A phenylalanine in a loop, flanked by a proline and an aspartate, is the most distinctive residue of this site on a bacterial HigA-family addiction module antidote protein. The binder is a nanobody. All structures and outcomes here are computed, not measured.

Target sequence: MAMHNPPHPGEFIQATYMDPFDLNFRYLARQLDVAASTLNRVLKTQSGVSPEMALRLSKALGRSPESWLSM

Starting nanobody: EVQLVESGGGLVQPGGSLRLSCTASGMGSFINYMGWYRQAPGNQRELAATISQSGNTDYADSVKGRFTISRDKNTVYLQMNSLKPEDTAVYYCHLGILGPNLRIADYWGQGTQVTVSS

Predicted structure:
């Protein structure tokens, strides 16, 4: 099935960084400087992206903080 | 310098098969994935298939069961079976590289035309 719903930021991270590059979430949590449990909730779409997380995602993965918040 | 060399396109009848290949060079040891996107006239470029270095694959729904992506180091292949007129498009080899600061760099081949027509 095609994945055409607007992406939750967790879905975007999974599809854009983790799956294509074979990255695991513990590695990504270290790069974001966040607790693994916090990142896991975002990846499982159980929480949105806070302004602080948007800044961390922007520093680690690029894109503007505003881009991360608007997802 | 990163370079992508594509081959294998052409004209084929409906129900036919083609195999595309693409060899990437110049990316060093960076983590990467490869794939194929396609663009029909008047449409946006869309994903057809991707494959990671570990062999993890993803396919567009429109090609599942008909297309198979495979990879040998820096060469990616797309086996296209049971081709339909709707598959007519320019197919672009894609290389995604994960750079030192987790920045993604995307590279594209020149494109190869696939035409499915009776």
């Amino acid at each position: 099935m095609a994945m055409h719903n607007p992406p939750h930021p967790g879905e975007f991270i999974q599809a854009t960084y983790m799956d294509p590059f074979d990255l695991n979430f513990r590695y990504l949590a270290r790069q974001l400087d966040v607790a693994a449990s916090t990142l896991n909730r975002v990846l499982k779409t159980q929480s949105g992206v806070s302004p602080e997380m948007a800044l961390r995602l922007s520093k680690a993965l690029g894109r503007s903080p505003e881009s991360w918040l608007s997802m | 310098e990163v370079q992508l060399v594509e081959s294998g396109g052409g004209l084929v009848q409906p129900g036919g098969s083609l195999r595309l290949s693409c060899t990437a060079s110049g990316m060093g040891s960076f983590i990467n994935y490869m794939g194929w996107y396609r663009q029909a006239p008047g449409n946006q470029r869309e994903l057809a298939a991707t494959i990671s270095q570990s062999g993890n694959t993803d396919y567009a729904d429109s090609v599942k069961g008909r297309f198979t992506i495979s990879r040998d180091k820096n060469t990616v292949y797309l086996q296209m079976n049971s081709l339909k007129p709707e598959d007519t498009a320019v197919y672009y080899c894609h290389l995604g590289i994960l750079g030192p600061n987790l920045r993604i760099a995307d590279y594209w081949g020149q494109g190869t035309q696939v035409t499915v027509s009776s």

Numbering runs sequentially along each chain rather than by an antibody scheme. Every mutation is in the binder, and each trial is compared with the baseline, the best design so far.

What happens in trial 1, with Y33A+S54N+N101P+I104T?

Prediction: The combination ranks lower and is dropped. In the baseline, Y33 in CDR1 rests on target P20 and F21, S54 in CDR2 hydrogen-bonds to target D22, and I104 in CDR3 contacts target Y17 and F21. The variant cannot be placed reliably. Shrinking two hydrophobic side chains may be costly, but no mutation is isolated.

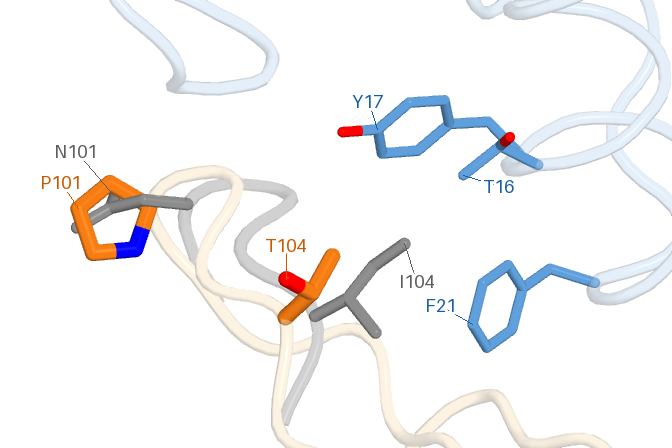
I104T and N101P overlaid on the earlier pose near target T16, Y17 and F21, with old side chains gray, new ones orange and target residues blue. These views use one predicted model apiece and draw its polar contacts as dashes; the text goes by what most predictions agree on, which may be fewer bonds.

How does N101F fare in trial 2?

Prediction: It is computed to be unfavorable and is discarded. N101 in CDR3 only grazes target A60, and the variant has no dependable pose. So faint a contact does little to explain the loss.

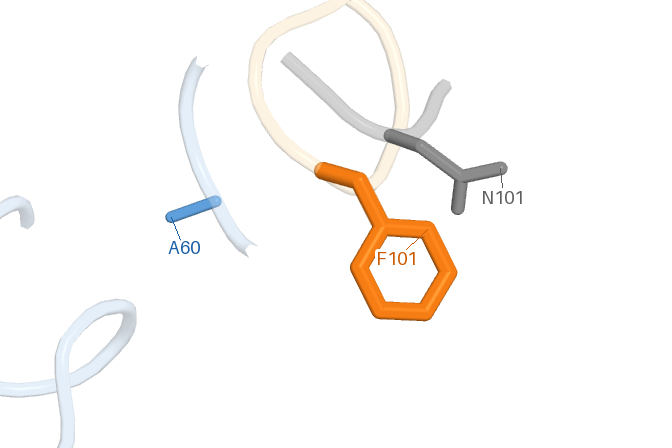
N101F beside target A60.

What does I31R do in trial 3?

Prediction: It is predicted to strengthen binding and becomes the baseline. I31 in CDR1 simply lies against target F21. Arginine keeps that contact, reaches target L23 and hydrogen-bonds to the backbone of F21 and D22, while binder Q53 gains a bond to D22. A long, greasy stem with a polar tip seems to suit this loop.

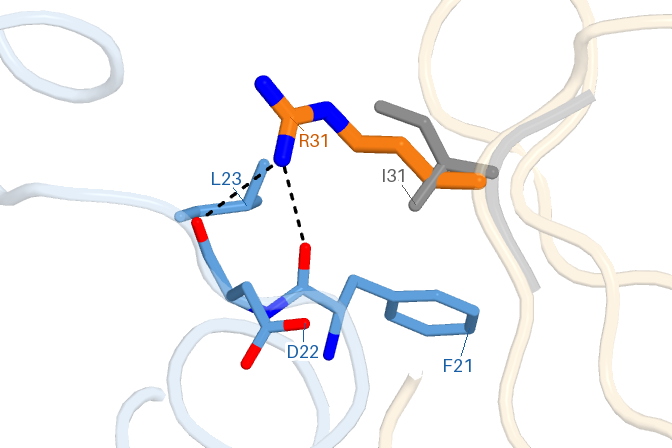
I31R with target F21, D22 and L23.

Trial 4 brings N56F; what follows?

Prediction: The ranking hardly moves, so the baseline stays. N56 in CDR2 skims target D19 and D22, whereas phenylalanine settles against D19. The closer contact brings no evident benefit here.

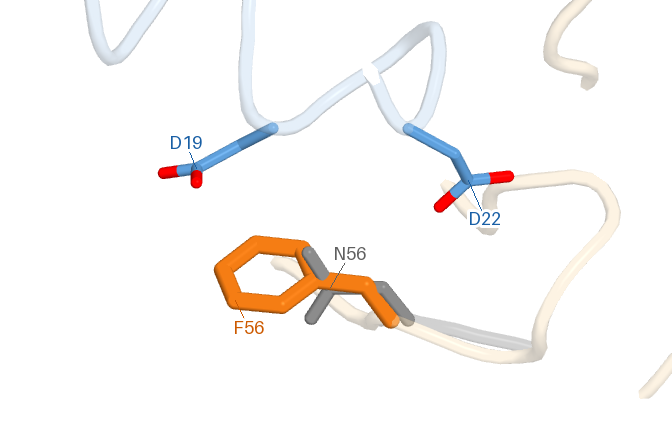
N56F near target D19 and D22.

And N101D, in trial 5?

Prediction: It comes out about level and is not kept. Aspartate, close to asparagine in shape, brushes target A60 just as lightly, and binder R103 adds a contact with target G62. The negative charge appears tolerated.

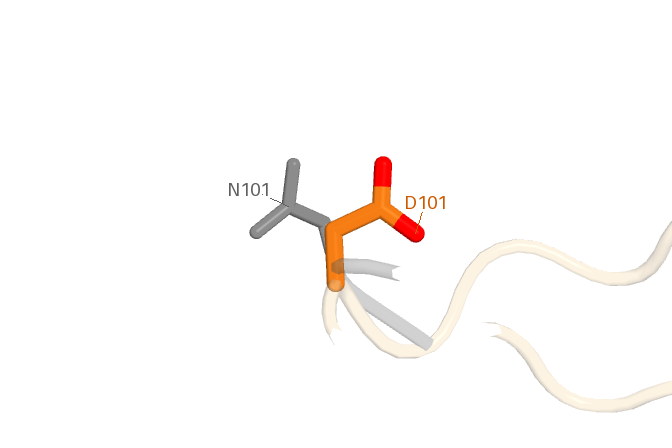
Close-up of N101D, with no target residue near enough to draw.

Where does G96S land in trial 6?

Prediction: It ranks about the same, leaving the baseline in place. G96 in CDR3 scarcely reaches target F21, while serine sits against the ring. There seems to be room for a small side chain, but little reward.

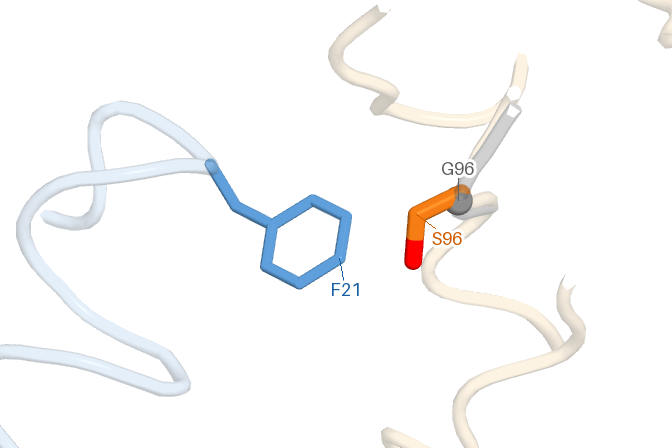
G96S next to target F21.

What comes of Y33L+N56F+D58Y+N101D in trial 7?

Prediction: The set comes out ahead, and all four mutations carry forward. The pose shifts. Y33 lay on target P20 and F21, whereas L33 lies on T16 and P20. F56 meets target D19, Y58 in CDR2 gives a previously idle position a contact with target A15, and D101 makes no lasting contact.

Framework residues Y37, N43 and Q44 now touch target M1, H4 and A2, respectively. In exchange, binder R31 and S52 lose hydrogen bonds to target D22, and R31 leaves L23. The broader footprint may explain the gain. N56F and N101D were each neutral alone, which points to the other mutations or to their combined effect.

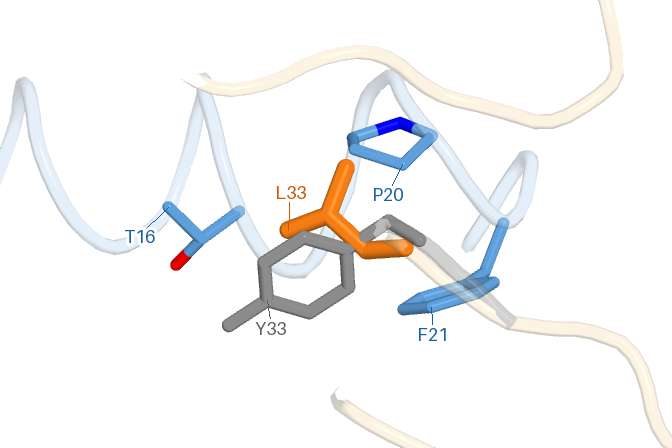
Y33L with target T16, P20 and F21, the old binder overlaid on the new pose.

What is the effect of T50D in trial 8?

Prediction: It ranks far lower and is set aside. T50 in CDR2 lies at the edge of contact with target A15 and T16, and the variant finds no reliable pose. Aspartate may be hard to shield from water here without a positive partner.

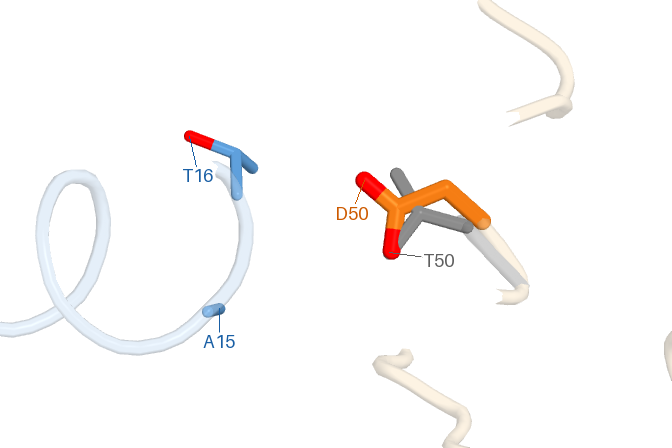
T50D overlaid on the earlier pose near target A15 and T16.

How does trial 9, F56H, turn out?

Prediction: It is predicted to weaken binding sharply, so F56 stays. Phenylalanine rests on target D19, but the smaller, more polar histidine hardly reaches it. The pose moves: binder L33 trades target T16 for F21, R31 regains its earlier contacts with D22 and L23, and the framework contacts of Y37 and N43 vanish. F56 may help hold the broader arrangement.

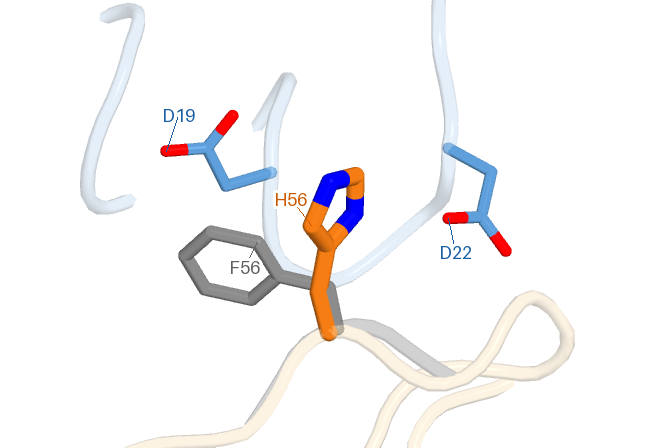
F56H near target D19 and D22, the old binder overlaid on the new pose.

What about F56K in trial 10?

Prediction: It comes out far behind and is dropped. Lysine keeps the contact with target D19 and adds salt bridges to D19 and D22, yet the pose shifts with the same gains and losses as for histidine. Matching the nearby charges apparently cannot replace what phenylalanine provides in this baseline.

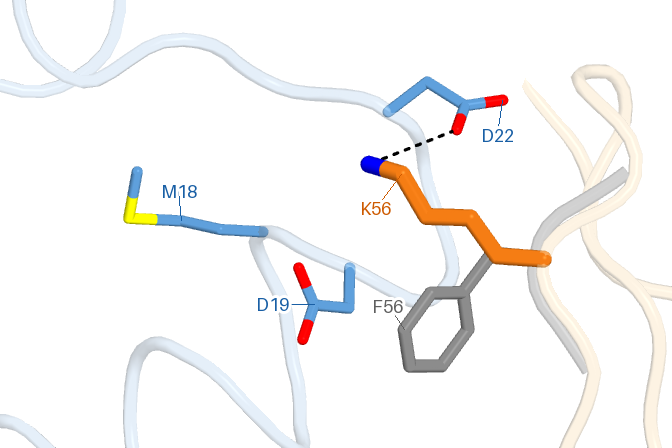
F56K with target M18, D19 and D22, the old binder overlaid on the new pose.

What does R103G bring in trial 11?

Prediction: It is computed to be strongly unfavorable, and arginine remains. R103 in CDR3 hydrogen-bonds to the backbone of target S58 and K59 and leans on L61. Glycine only brushes target A60 and L61. Free carbonyls at a helix end suit a positive hydrogen-bond donor, so losing one probably matters, as may the added loop flexibility.

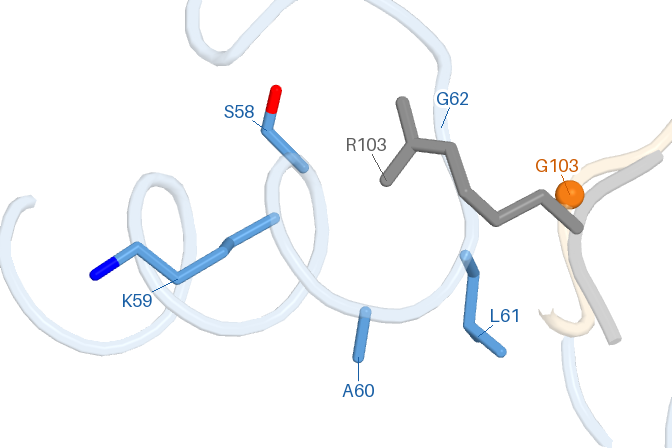
R103G beside target S58, K59, A60, L61 and G62.

How does N32Q compare in trial 12?

Prediction: It ranks much lower and is not adopted. Both amides at this CDR1 position merely graze target F21, and binder L102 even gains a contact with target Q31. The contacts do not explain the drop.

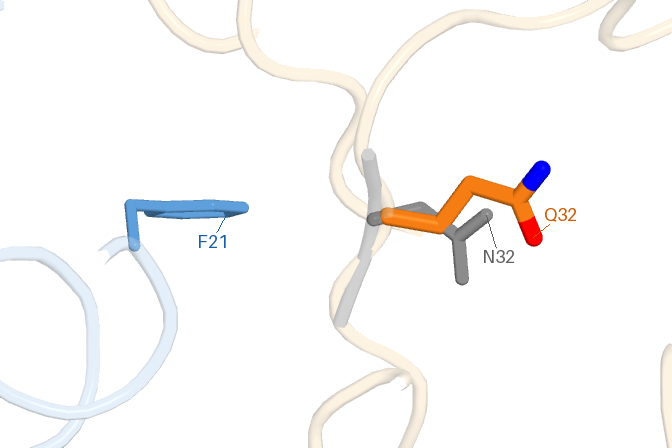
N32Q near target F21.

In trial 13, what results from S52D+F56Y+R103N+I104D?

Prediction: The variant falls far behind and is discarded, with no trustworthy pose. In the baseline, S52 touches target P20, F56 meets D19, and R103 bonds to the helix end. I104 nestles against target Y17 and F21 and shares a backbone hydrogen bond with L61. A charge beside those aromatic rings is plausibly costly, but any of the mutations could contribute.

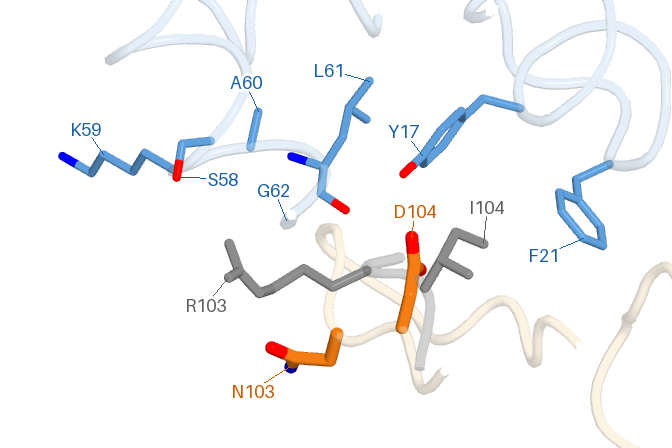
I104D and R103N overlaid on the earlier pose near target Y17, F21 and S58 through G62.

What does S52T change in trial 14?

Prediction: It is computed to be very unfavorable, so serine stays. S52 in CDR2 sits against target P20, and the threonine variant cannot be positioned with confidence. The extra methyl group may crowd a tight fit.

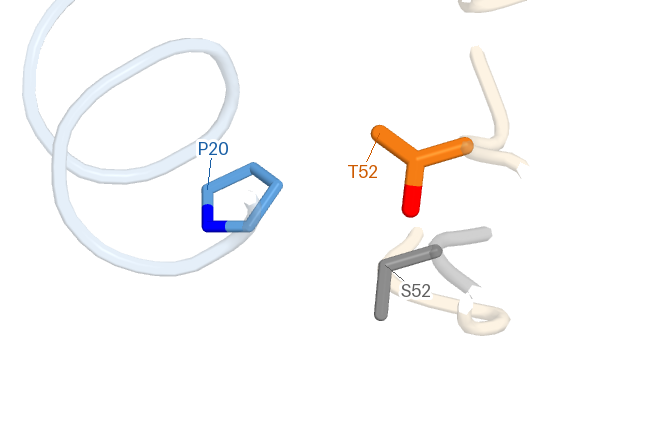
S52T beside target P20.

How does G96I do in trial 15?

Prediction: It ranks lower and is left out. Isoleucine rests on target F21, which glycine scarcely reaches, but binder I104 loses F21 and gains target L61. Binder R103 also loses its bonds to target S58 and K59. Unlike the small serine tolerated earlier, a branched side chain seems to displace its CDR3 neighbors.

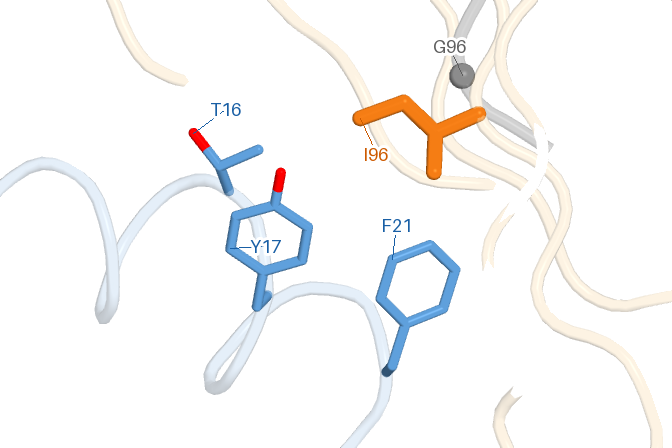
G96I with target T16, Y17 and F21.

What happens with S54N in trial 16?

Prediction: It is predicted to strengthen binding and is kept. S54 has no persistent contact in this pose, and asparagine only skims target D19. Elsewhere, binder R31 gains a salt bridge to target D22 and I104 reaches T16, so the benefit may be indirect. Trial 1 included this mutation too, but among others and in a baseline where S54 bonded to D22.

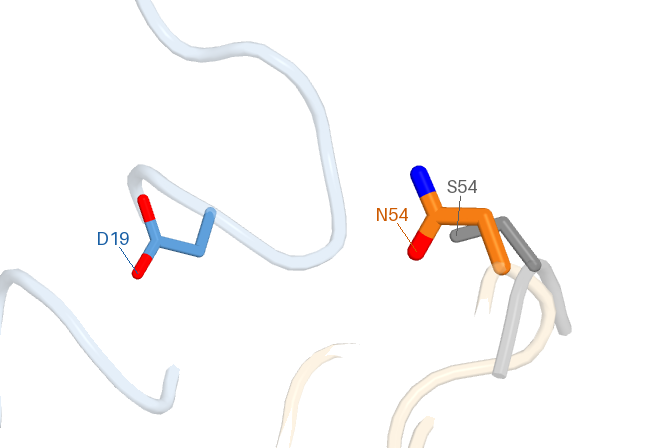
S54N near target D19.

The best design overall carries I31R+Y33L+S54N+N56F+D58Y+N101D. It ranks far higher than the start, and its interface is predicted with confidence.

Final nanobody: EVQLVESGGGLVQPGGSLRLSCTASGMGSFRNLMGWYRQAPGNQRELAATISQNGFTYYADSVKGRFTISRDKNTVYLQMNSLKPEDTAVYYCHLGILGPDLRIADYWGQGTQVTVSS

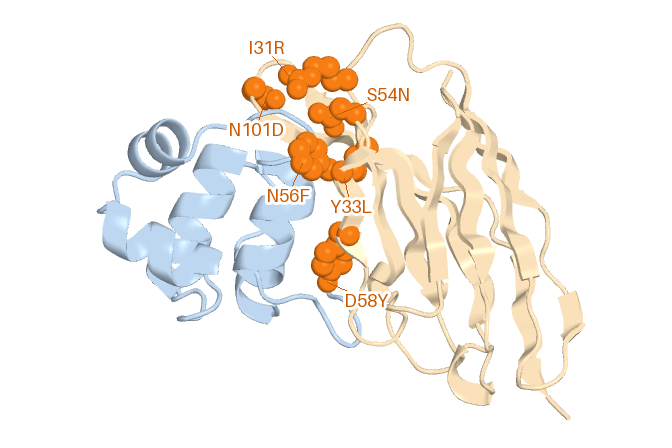
The whole final complex, target pale blue and binder pale orange, with side chains that differ from the start as orange spheres.

What does this target want from a binder?

The predictions favor hydrophobic cover around target F21, supplied by binder L98 and I104, with L102 on target L23, Y27 and L61. They favor arginine at binder position 31, bonding to the target loop's backbone and pairing with D22, and at 103, bonding to the backbone of target K59.

The preferred pose also places binder L33 on target T16 and P20, F56 on D19 and Y58 on A15, although L33 and Y58 are never tested alone. Asparagine at binder 54 helps in this pose. The framework contacts the target's N-terminal residues, and binder D106 pairs with target R63.

The predictions favor keeping binder positions 52 and 96 small and retaining N32. They disfavor aspartate at 50, histidine or lysine at 56, phenylalanine at 101 and glycine at 103. A new contact or salt bridge appears worthwhile only if it does not cost more elsewhere in the interface.